# A nanobody against the RimM PRC barrel domain

## The site and the starting design

A tryptophan exposed on a strand gave this site its character. Around it lay a phenylalanine, an isoleucine and a proline, with a few acidic residues at the rim. The target was the PRC barrel domain of the ribosome maturation factor RimM from *Lactobacillus johnsonii*, and the binder was a nanobody. Residues are numbered sequentially along each chain shown, not by an antibody scheme.

Target sequence: EGSYYFKDILNCPVYDAETGEKLGVLENIETPGANDIWEIKPEKGKSFWIPNIESVVKKVDLANKRIEVTLLEGL

Starting nanobody: QVQLAESGGGLVQPGGSLRLSCSASGGYFYVLTMGWYRQAPGKQRELVASISSYYREKTNYADSVKGRFTISRDNVEKRVYLEMNNLKPEDTAVYYCNARFLESEYWGQGTQVTVSS

Folding the sequences together gives this model.
Amino acid sequence: EGSYYFKDILNCPVYDAETGEKLGVLENIETPGANDIWEIKPEKGKSFWIPNIESVVKKVDLANKRIEVTLLEGL
Amino acid sequence: QVQLAESGGGLVQPGGSLRLSCSASGGYFYVLTMGWYRQAPGKQRELVASISSYYREKTNYADSVKGRFTISRDNVEKRVYLEMNNLKPEDTAVYYCNARFLESEYWGQGTQVTVSS
């Protein structure tokens, strides 16, 4: 299911679900096990990775090209 | 799942330096918070240094090692390093690599560091 849609969500803009701030675009996905991990590339600065889990990835709206995430410190 | 292996321990004189290395395999490296703990004989295991890669990279150090130890991460080689400078006898311990992801915690087997004249 997830691998079936990888190409559809790559390069999709990613936003902070609480503030609405654009964090970057989804640049890469790795599937090392049960959870995907997603690379977010900001317009400026280093990429960072997030886990694709319900507490982090809040919304994937393919029609509007919008991904919303909540960033958790200290995981 | 995640597997950690330490190297670089040994015997060194006070004031000397060592570099510990921890390799990580089994996936999830880019979202792990990794660190080094140490346990001296008769003492509880204690955090020495940690480095997170979730969101923004952040390092933390135990007060006893600040200014002398440096943790770093190599995302290409999937390794974490602990550079230990100006070593003291009280740094003698088994050093363990640690990784955390969600509710899971992973440990290496440990590497002995002995600081003695």

The structures and the binding outcomes on this page were all computed; none was measured in the laboratory.

The tryptophan is the target's Trp49. In the starting model, the binder's CDR1 covered it with Tyr30 and Val31, while Tyr28 reached the target's 32–37 stretch. From CDR2, Tyr54 and Tyr55 lay over Phe48, Ile50, Pro51 and the Leu71–Leu75 tail. CDR3 added Phe101 on Pro51 and Leu102 on Ile53. This design was the first incumbent.

## CDR1 and the Ile37–Trp49 face

Trial 1 combined two swaps, Y28S in CDR1 and L102K in CDR3. Tyr28 had rested on the target's Pro32, Asn35 and Ile37, its side chain hydrogen-bonding to the backbone of Ala34 and Asn35; Leu102 had covered Ile53. The takeaway for the pair was that binding was predicted to deteriorate badly, so the incumbent stayed. The model found no reliable placement for either new residue. Serine is too small to replace a tyrosine's contacts, and lysine brings charge to a greasy spot; either could have contributed.

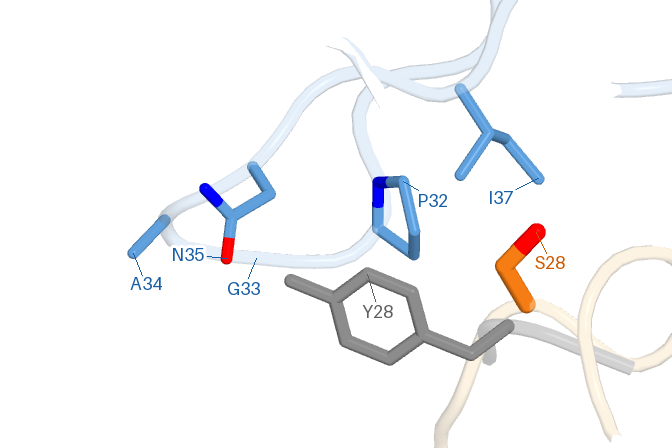
Y28S laid onto the earlier design's pose, with the old side chain in gray, the new one in orange, and the target's Pro32, Asn35 and Ile37 among the residues in blue. In every panel, a dashed line is a polar contact in that particular model; the text follows the consensus of the predictions, so the two can differ.

Trial 2 made three CDR1 swaps: Y28K, Y30V and V31E. Besides Tyr28's contacts, the old residues included Tyr30, against the target's Glu30, Ile37 and Trp49, and Val31, against Ile37, Trp49 and Ile50. Within the binding region, this set was predicted to disfavor binding strongly, and the incumbent stayed. No dependable pose emerged. A likely factor was the loss of two aromatic rings, along with a charge placed among nonpolar residues.

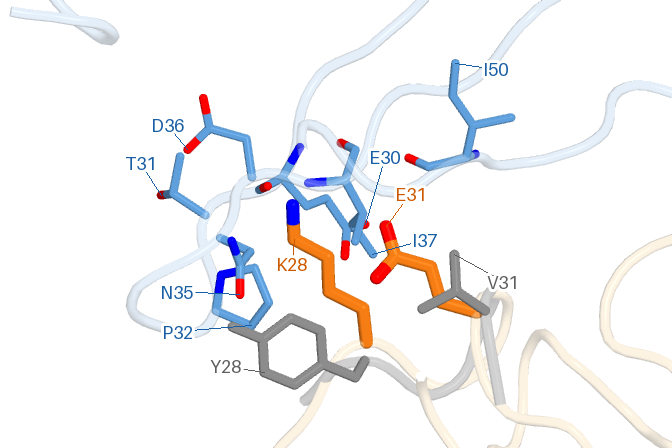
Y28K and V31E laid onto the earlier design's pose, near the target's Glu30, Asn35, Ile37 and Ile50.

Trial 3 tested Y30K alone, replacing the ring that touched the target's Glu30, Ile37 and Trp49. With this swap introduced, binding was predicted to weaken greatly; the incumbent stayed. The lysine could not be placed with confidence. Its charge might have suited Glu30, but that evidently did not make up for losing an aromatic side chain beside Ile37 and Trp49.

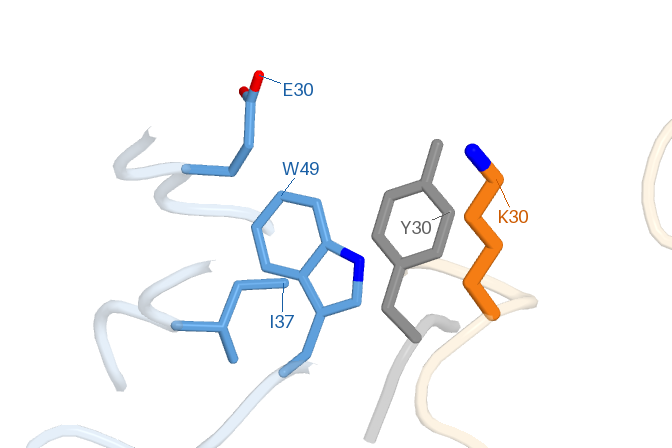
Y30K beside the target's Glu30, Ile37 and Trp49.

## CDR2 and the tip of CDR3

Trial 4 paired S53G in CDR2 with F101Y in CDR3. Ser53 had only grazed the target's Trp49, and Phe101 had rested on Pro51. In this variant the bond with the target was predicted to be about as strong as in the incumbent, which stayed. Tyr101 kept Pro51 and gained a hydrogen bond with Asn35, and Tyr55 formed a backbone-to-backbone hydrogen bond with Trp49. Thr33, however, lost its hydrogen bond to the backbone of Leu75, so gains and losses may have offset each other.

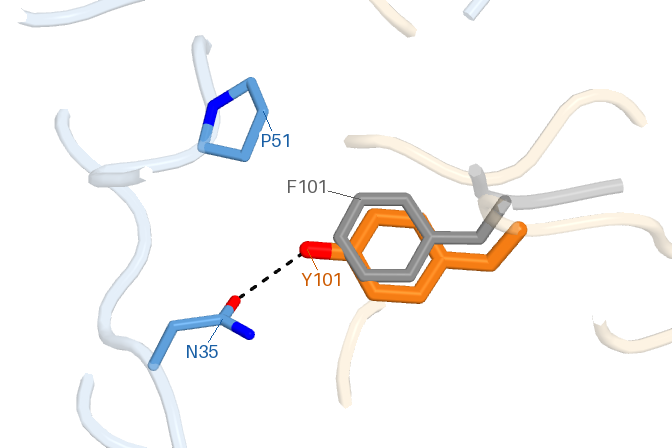
F101Y beside the target's Asn35 and Pro51.

Trial 5 was S53A alone, at the same lightly touching position. Edited this way, the binder was predicted to bind about as strongly as before, and the incumbent stayed. Ala53 still only brushed Trp49. Tyr30 lost contact with Ile37 and Tyr54 with Leu71, but neither loss showed in the ranking. A serine with so little contact probably had little to lose.

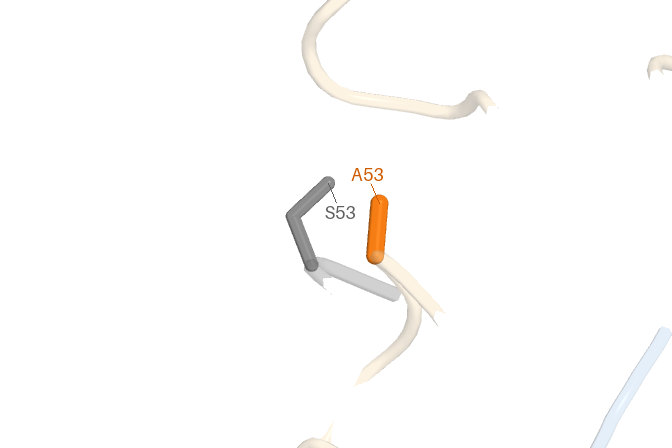
S53A in CDR2, with no target residue close enough to be drawn.

Trial 6 changed three neighbors in CDR2: S52T, S53A and Y54G. Ser52 had no steady contact. Tyr54 had a broad one, covering the target's Ile50, Pro51, Leu71, Leu72 and Leu75, with a side-chain hydrogen bond to the backbone of Leu72. The set versus the incumbent: predicted stronger, and it became the new incumbent. Thr52 now met Gly74, while Gly54 made only light contact with Phe48, Trp49 and Leu75. Since S53A had been neutral alone, the gain probably came from the other two swaps, though the contacts do not show why giving up Tyr54 helped.

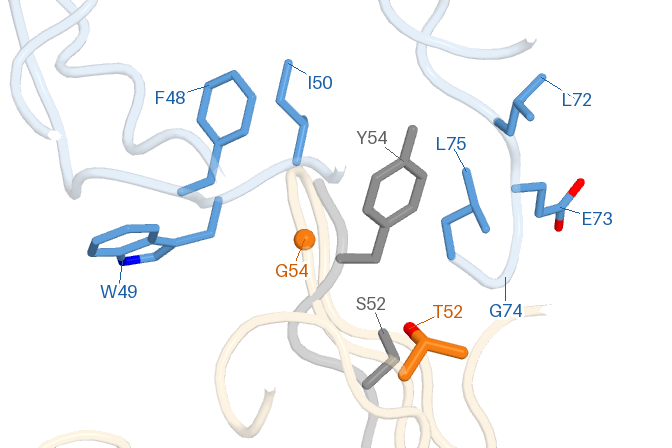
S52T and Y54G near the target's Trp49, Leu72, Gly74 and Leu75.

Trial 7 joined Y30F to T52H. Tyr30 now rested on Trp49 alone, and Thr52 on Gly74. The takeaway for the pair was a predicted loss of binding, and the incumbent stayed. Yet Phe30 touched both Ile37 and Trp49, His52 reached Glu73 as well as Gly74, and the binder's Glu57 formed a salt bridge with the target's Lys46. Only Lys58's contact with Glu73 was lost. The contacts therefore do not clearly explain the drop.

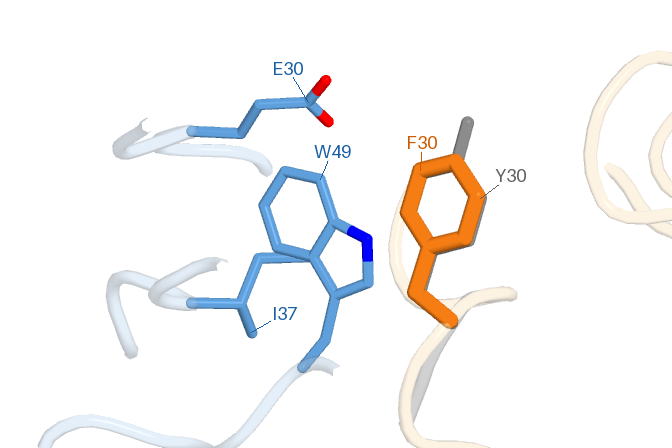
Y30F beside the target's Glu30, Ile37 and Trp49.

Trial 8 was a single swap, Y55R, at a tyrosine lying against the target's Phe48 and Leu71. Within the binding region it was predicted to favor binding, and it was carried forward as the new incumbent. Arg55 kept both of those contacts and added a salt bridge with Glu21. Opposite charges at the edge of a nonpolar patch offer a plausible reason.

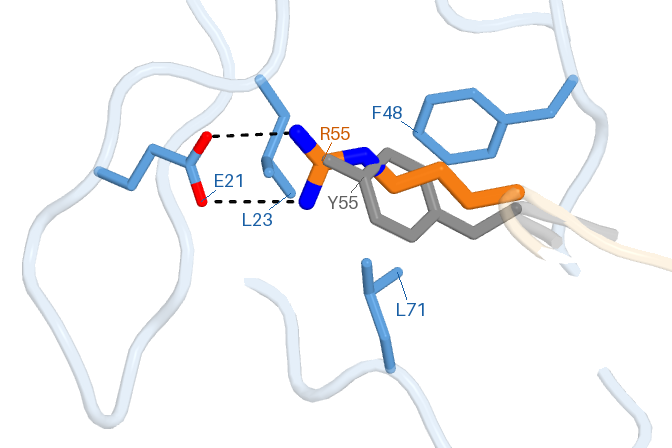
Y55R near the target's Glu21, Phe48 and Leu71.

## CDR1 and CDR2 side by side

Trial 9 combined Y30V with R55Q, altering the residue on Trp49 and the one paired with Glu21. With both introduced, binding was predicted to weaken greatly, and the incumbent stayed. Neither new side chain settled into a trustworthy position. Valine has no ring and glutamine no charge, so both swaps may have cost something.

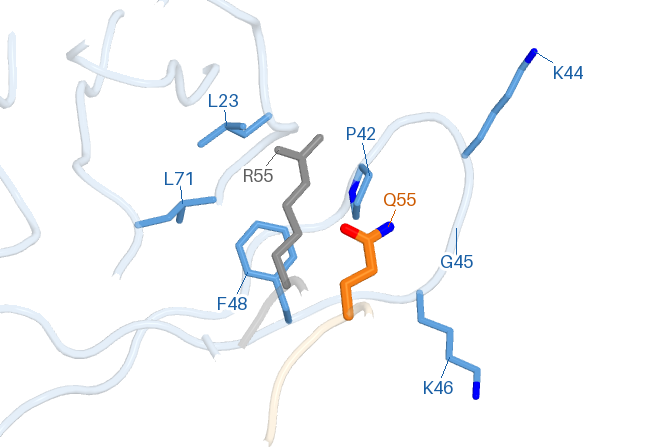
R55Q near the target's Phe48, Leu71 and Lys46.

Trial 10 brought together G27F, Y28L and L102Y. Gly27 had skimmed Pro32; Tyr28 now also touched Gly33 and hydrogen-bonded to its backbone; Leu102 still covered Ile53. In this variant the bond was predicted to be far weaker than in the incumbent, which stayed. The model gave no convincing pose. Leucine is nonpolar but cannot form tyrosine's hydrogen bonds, one possible cause among three swaps.

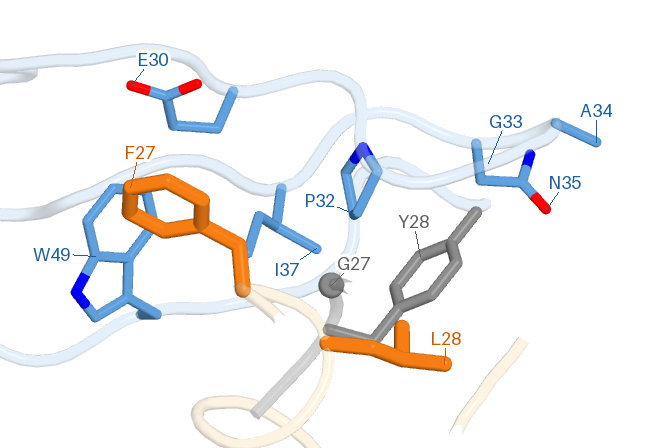
G27F and Y28L near the target's Pro32, Asn35, Ile37 and Trp49.

Trial 11 paired R55K with F101I, the latter at a phenylalanine now touching Asn35 and Pro51. Edited this way, the binder was predicted to bind far less strongly; the incumbent stayed. Lys55 held on to Phe48 and Leu71 but not the salt bridge with Glu21, and Ile101 made no lasting contact. Val31 gained Pro51. Loss of the salt bridge and of the aromatic ring both fit the result, but their shares cannot be separated.

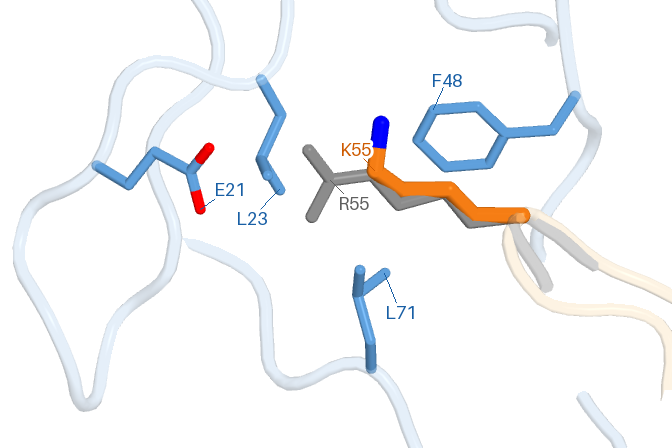
R55K near the target's Glu21, Phe48 and Leu71.

Trial 12 changed three CDR1 residues: Y28H, Y30T and T33H. Thr33's side chain had been hydrogen-bonded to the backbone of Gly74. The trio versus the incumbent: predicted much weaker, so the incumbent stayed. No firm pose was found. Losing both tyrosines probably mattered, though a bulkier residue at position 33 may also have interfered.

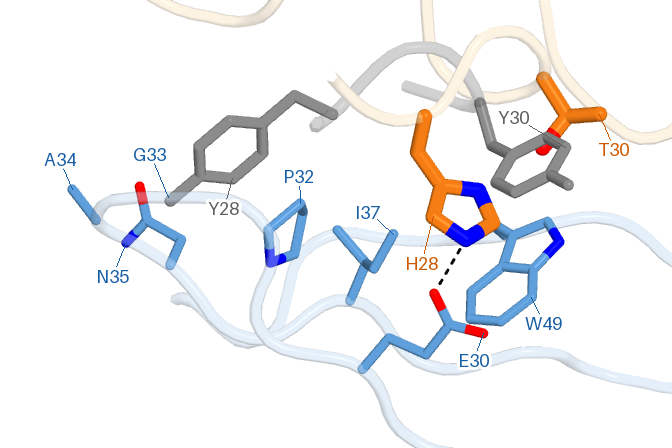
Y28H and Y30T near the target's Pro32, Asn35, Ile37 and Trp49.

## The CDR1 base and the edges of the site

Trial 13 joined T33A, which removed that same threonine, to M34L, at a position without steady target contact. The takeaway for the pair was a predicted improvement in binding, and it became the new incumbent. Ala33 merely grazed Gly74, and Leu34 still had no lasting contact. A hydrogen bond had gone, so the contacts do not explain the gain; a better fit inside the nanobody is possible but unproven.

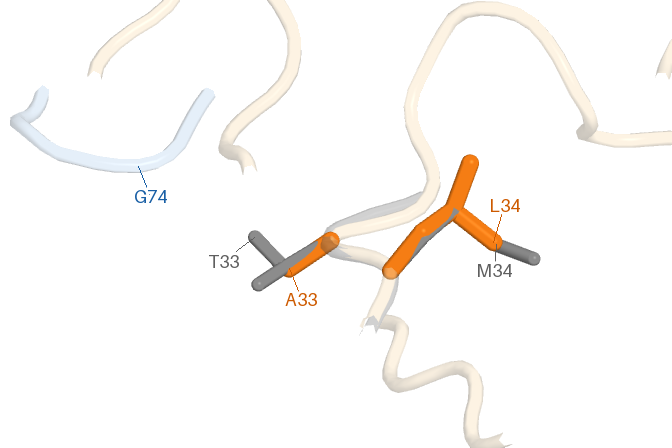
T33A and M34L, with the target's Gly74.

Trial 14 combined Y30Q with R55L, again at the Trp49 and Glu21 contacts. Within the binding region the pair was predicted to disfavor binding, and the incumbent stayed. Gln30 touched Ile37 and Trp49, and Leu55 kept Phe48 and Leu71. Val31 gained Pro51, while Phe101 lost Asn35. Leucine cannot pair with Glu21, which may account for part of the loss.

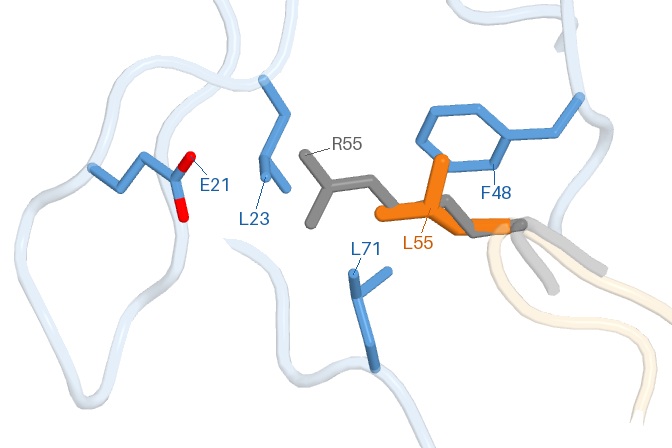
R55L near the target's Glu21, Phe48 and Leu71.

Trial 15 made three swaps: G27Y, V31A and A53E. Gly27 had skimmed Pro32, Val31 had covered Ile37, Trp49 and Ile50, and Ala53 had brushed Gly74 and Leu75. With these introduced, binding was predicted to weaken greatly; the incumbent stayed. The model reached no secure placement. Alanine offers less nonpolar surface than valine, and glutamate adds a charge, so more than one swap could be responsible.

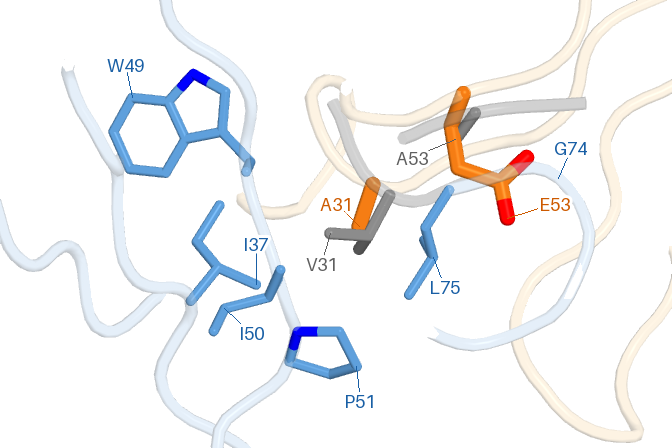
V31A and A53E near the target's Ile37, Trp49, Gly74 and Leu75.

Trial 16 combined Y28Q, V31Y and R55S, touching all three of the main CDR1 and CDR2 contact areas. In this variant the bond was predicted to be far weaker than in the incumbent, which stayed. Again the pose was unresolved. Serine is too short and uncharged to replace Arg55, and glutamine lacks Tyr28's ring, but the trial cannot divide the blame.

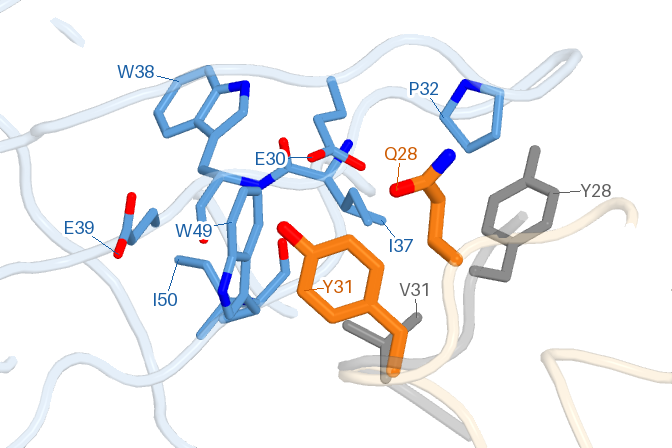
V31Y and Y28Q laid onto the earlier design's pose, near the target's Pro32, Ile37 and Trp49.

Trial 17 was R55Y alone, at the arginine bridged to Glu21. Edited this way, the binder was predicted to bind less strongly, and the incumbent stayed. Tyr55 kept Phe48 and Leu71 and added Leu23, but the salt bridge was gone. Its loss is the likeliest reason.

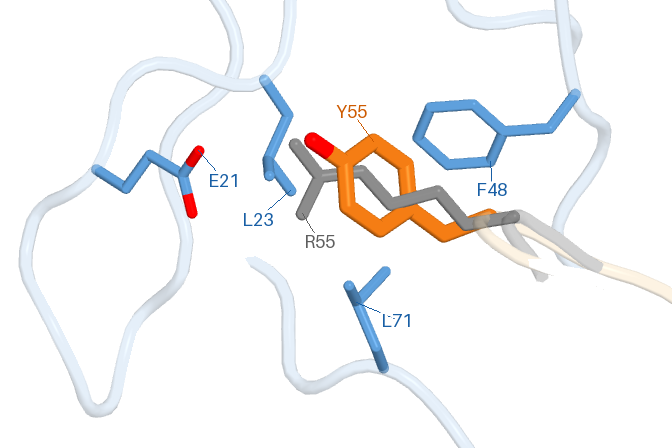
R55Y near the target's Glu21, Leu23, Phe48 and Leu71.

Trial 18 was L102S alone, at the leucine covering Ile53. The swap versus the incumbent: predicted much weaker, so the incumbent stayed. Ser102 left Ile53 and only grazed Leu75, although Val31 gained Pro51. A small polar side chain was probably a poor substitute for leucine against isoleucine.

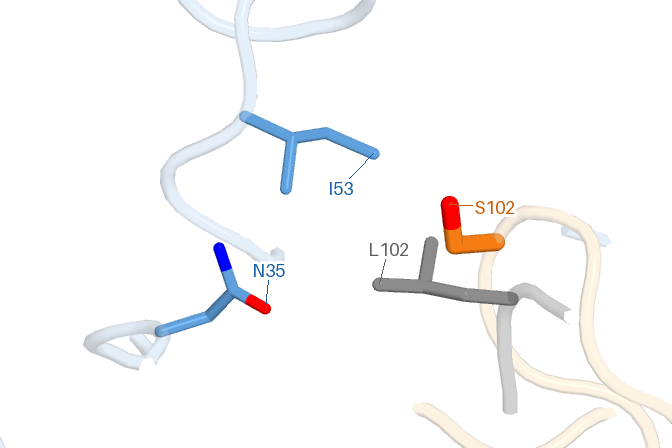
L102S near the target's Asn35 and Ile53.

## The final design

The best design overall was the one reached in trial 13, carrying S52T, S53A, Y54G, Y55R, T33A and M34L. It was predicted to bind far better than the start, with moderate confidence in the modelled interface.

Final nanobody: QVQLAESGGGLVQPGGSLRLSCSASGGYFYVLALGWYRQAPGKQRELVASITAGRREKTNYADSVKGRFTISRDNVEKRVYLEMNNLKPEDTAVYYCNARFLESEYWGQGTQVTVSS

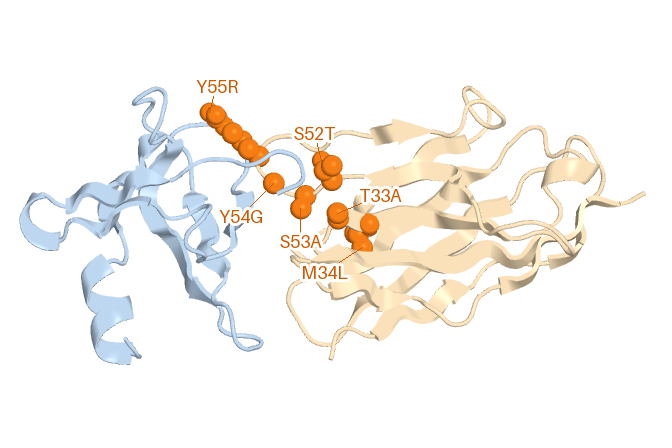
The whole final complex, with the target in pale blue, the binder in pale orange, and the side chains that differ from the start as orange spheres.

## What this target wants from a binder

The predictions favored an aromatic side chain at binder position 30, over the target's Trp49. Lysine failed there on its own, while the other replacements were tried only in company. Tyrosine at 28, with its ring and hydrogen bonds to the 33–35 backbone, and valine at 31, against Ile37, Trp49 and Ile50, were never improved upon. Every test of them came with other swaps, so their individual weight remains uncertain.

Position 55 had the clearest lesson: arginine, which could lie on Phe48 and Leu71 while pairing with Glu21. It was predicted to beat tyrosine in both directions of that swap, and no other replacement tried there, always alongside another swap, did better. Leucine at 102 suited Ile53, and serine there was costly. At 101 an aromatic residue looked suitable, with tyrosine roughly matching phenylalanine in a paired trial.

Elsewhere, small residues were tolerated or better. Alanine at 53 was neutral alone, and the set with threonine at 52 and glycine at 54 was favored, as was alanine at 33 with leucine at 34, though neither set was taken apart. The predictions advise against placing charge over the Trp49 patch, giving up the Glu21 salt bridge, or judging a swap by its number of contacts alone.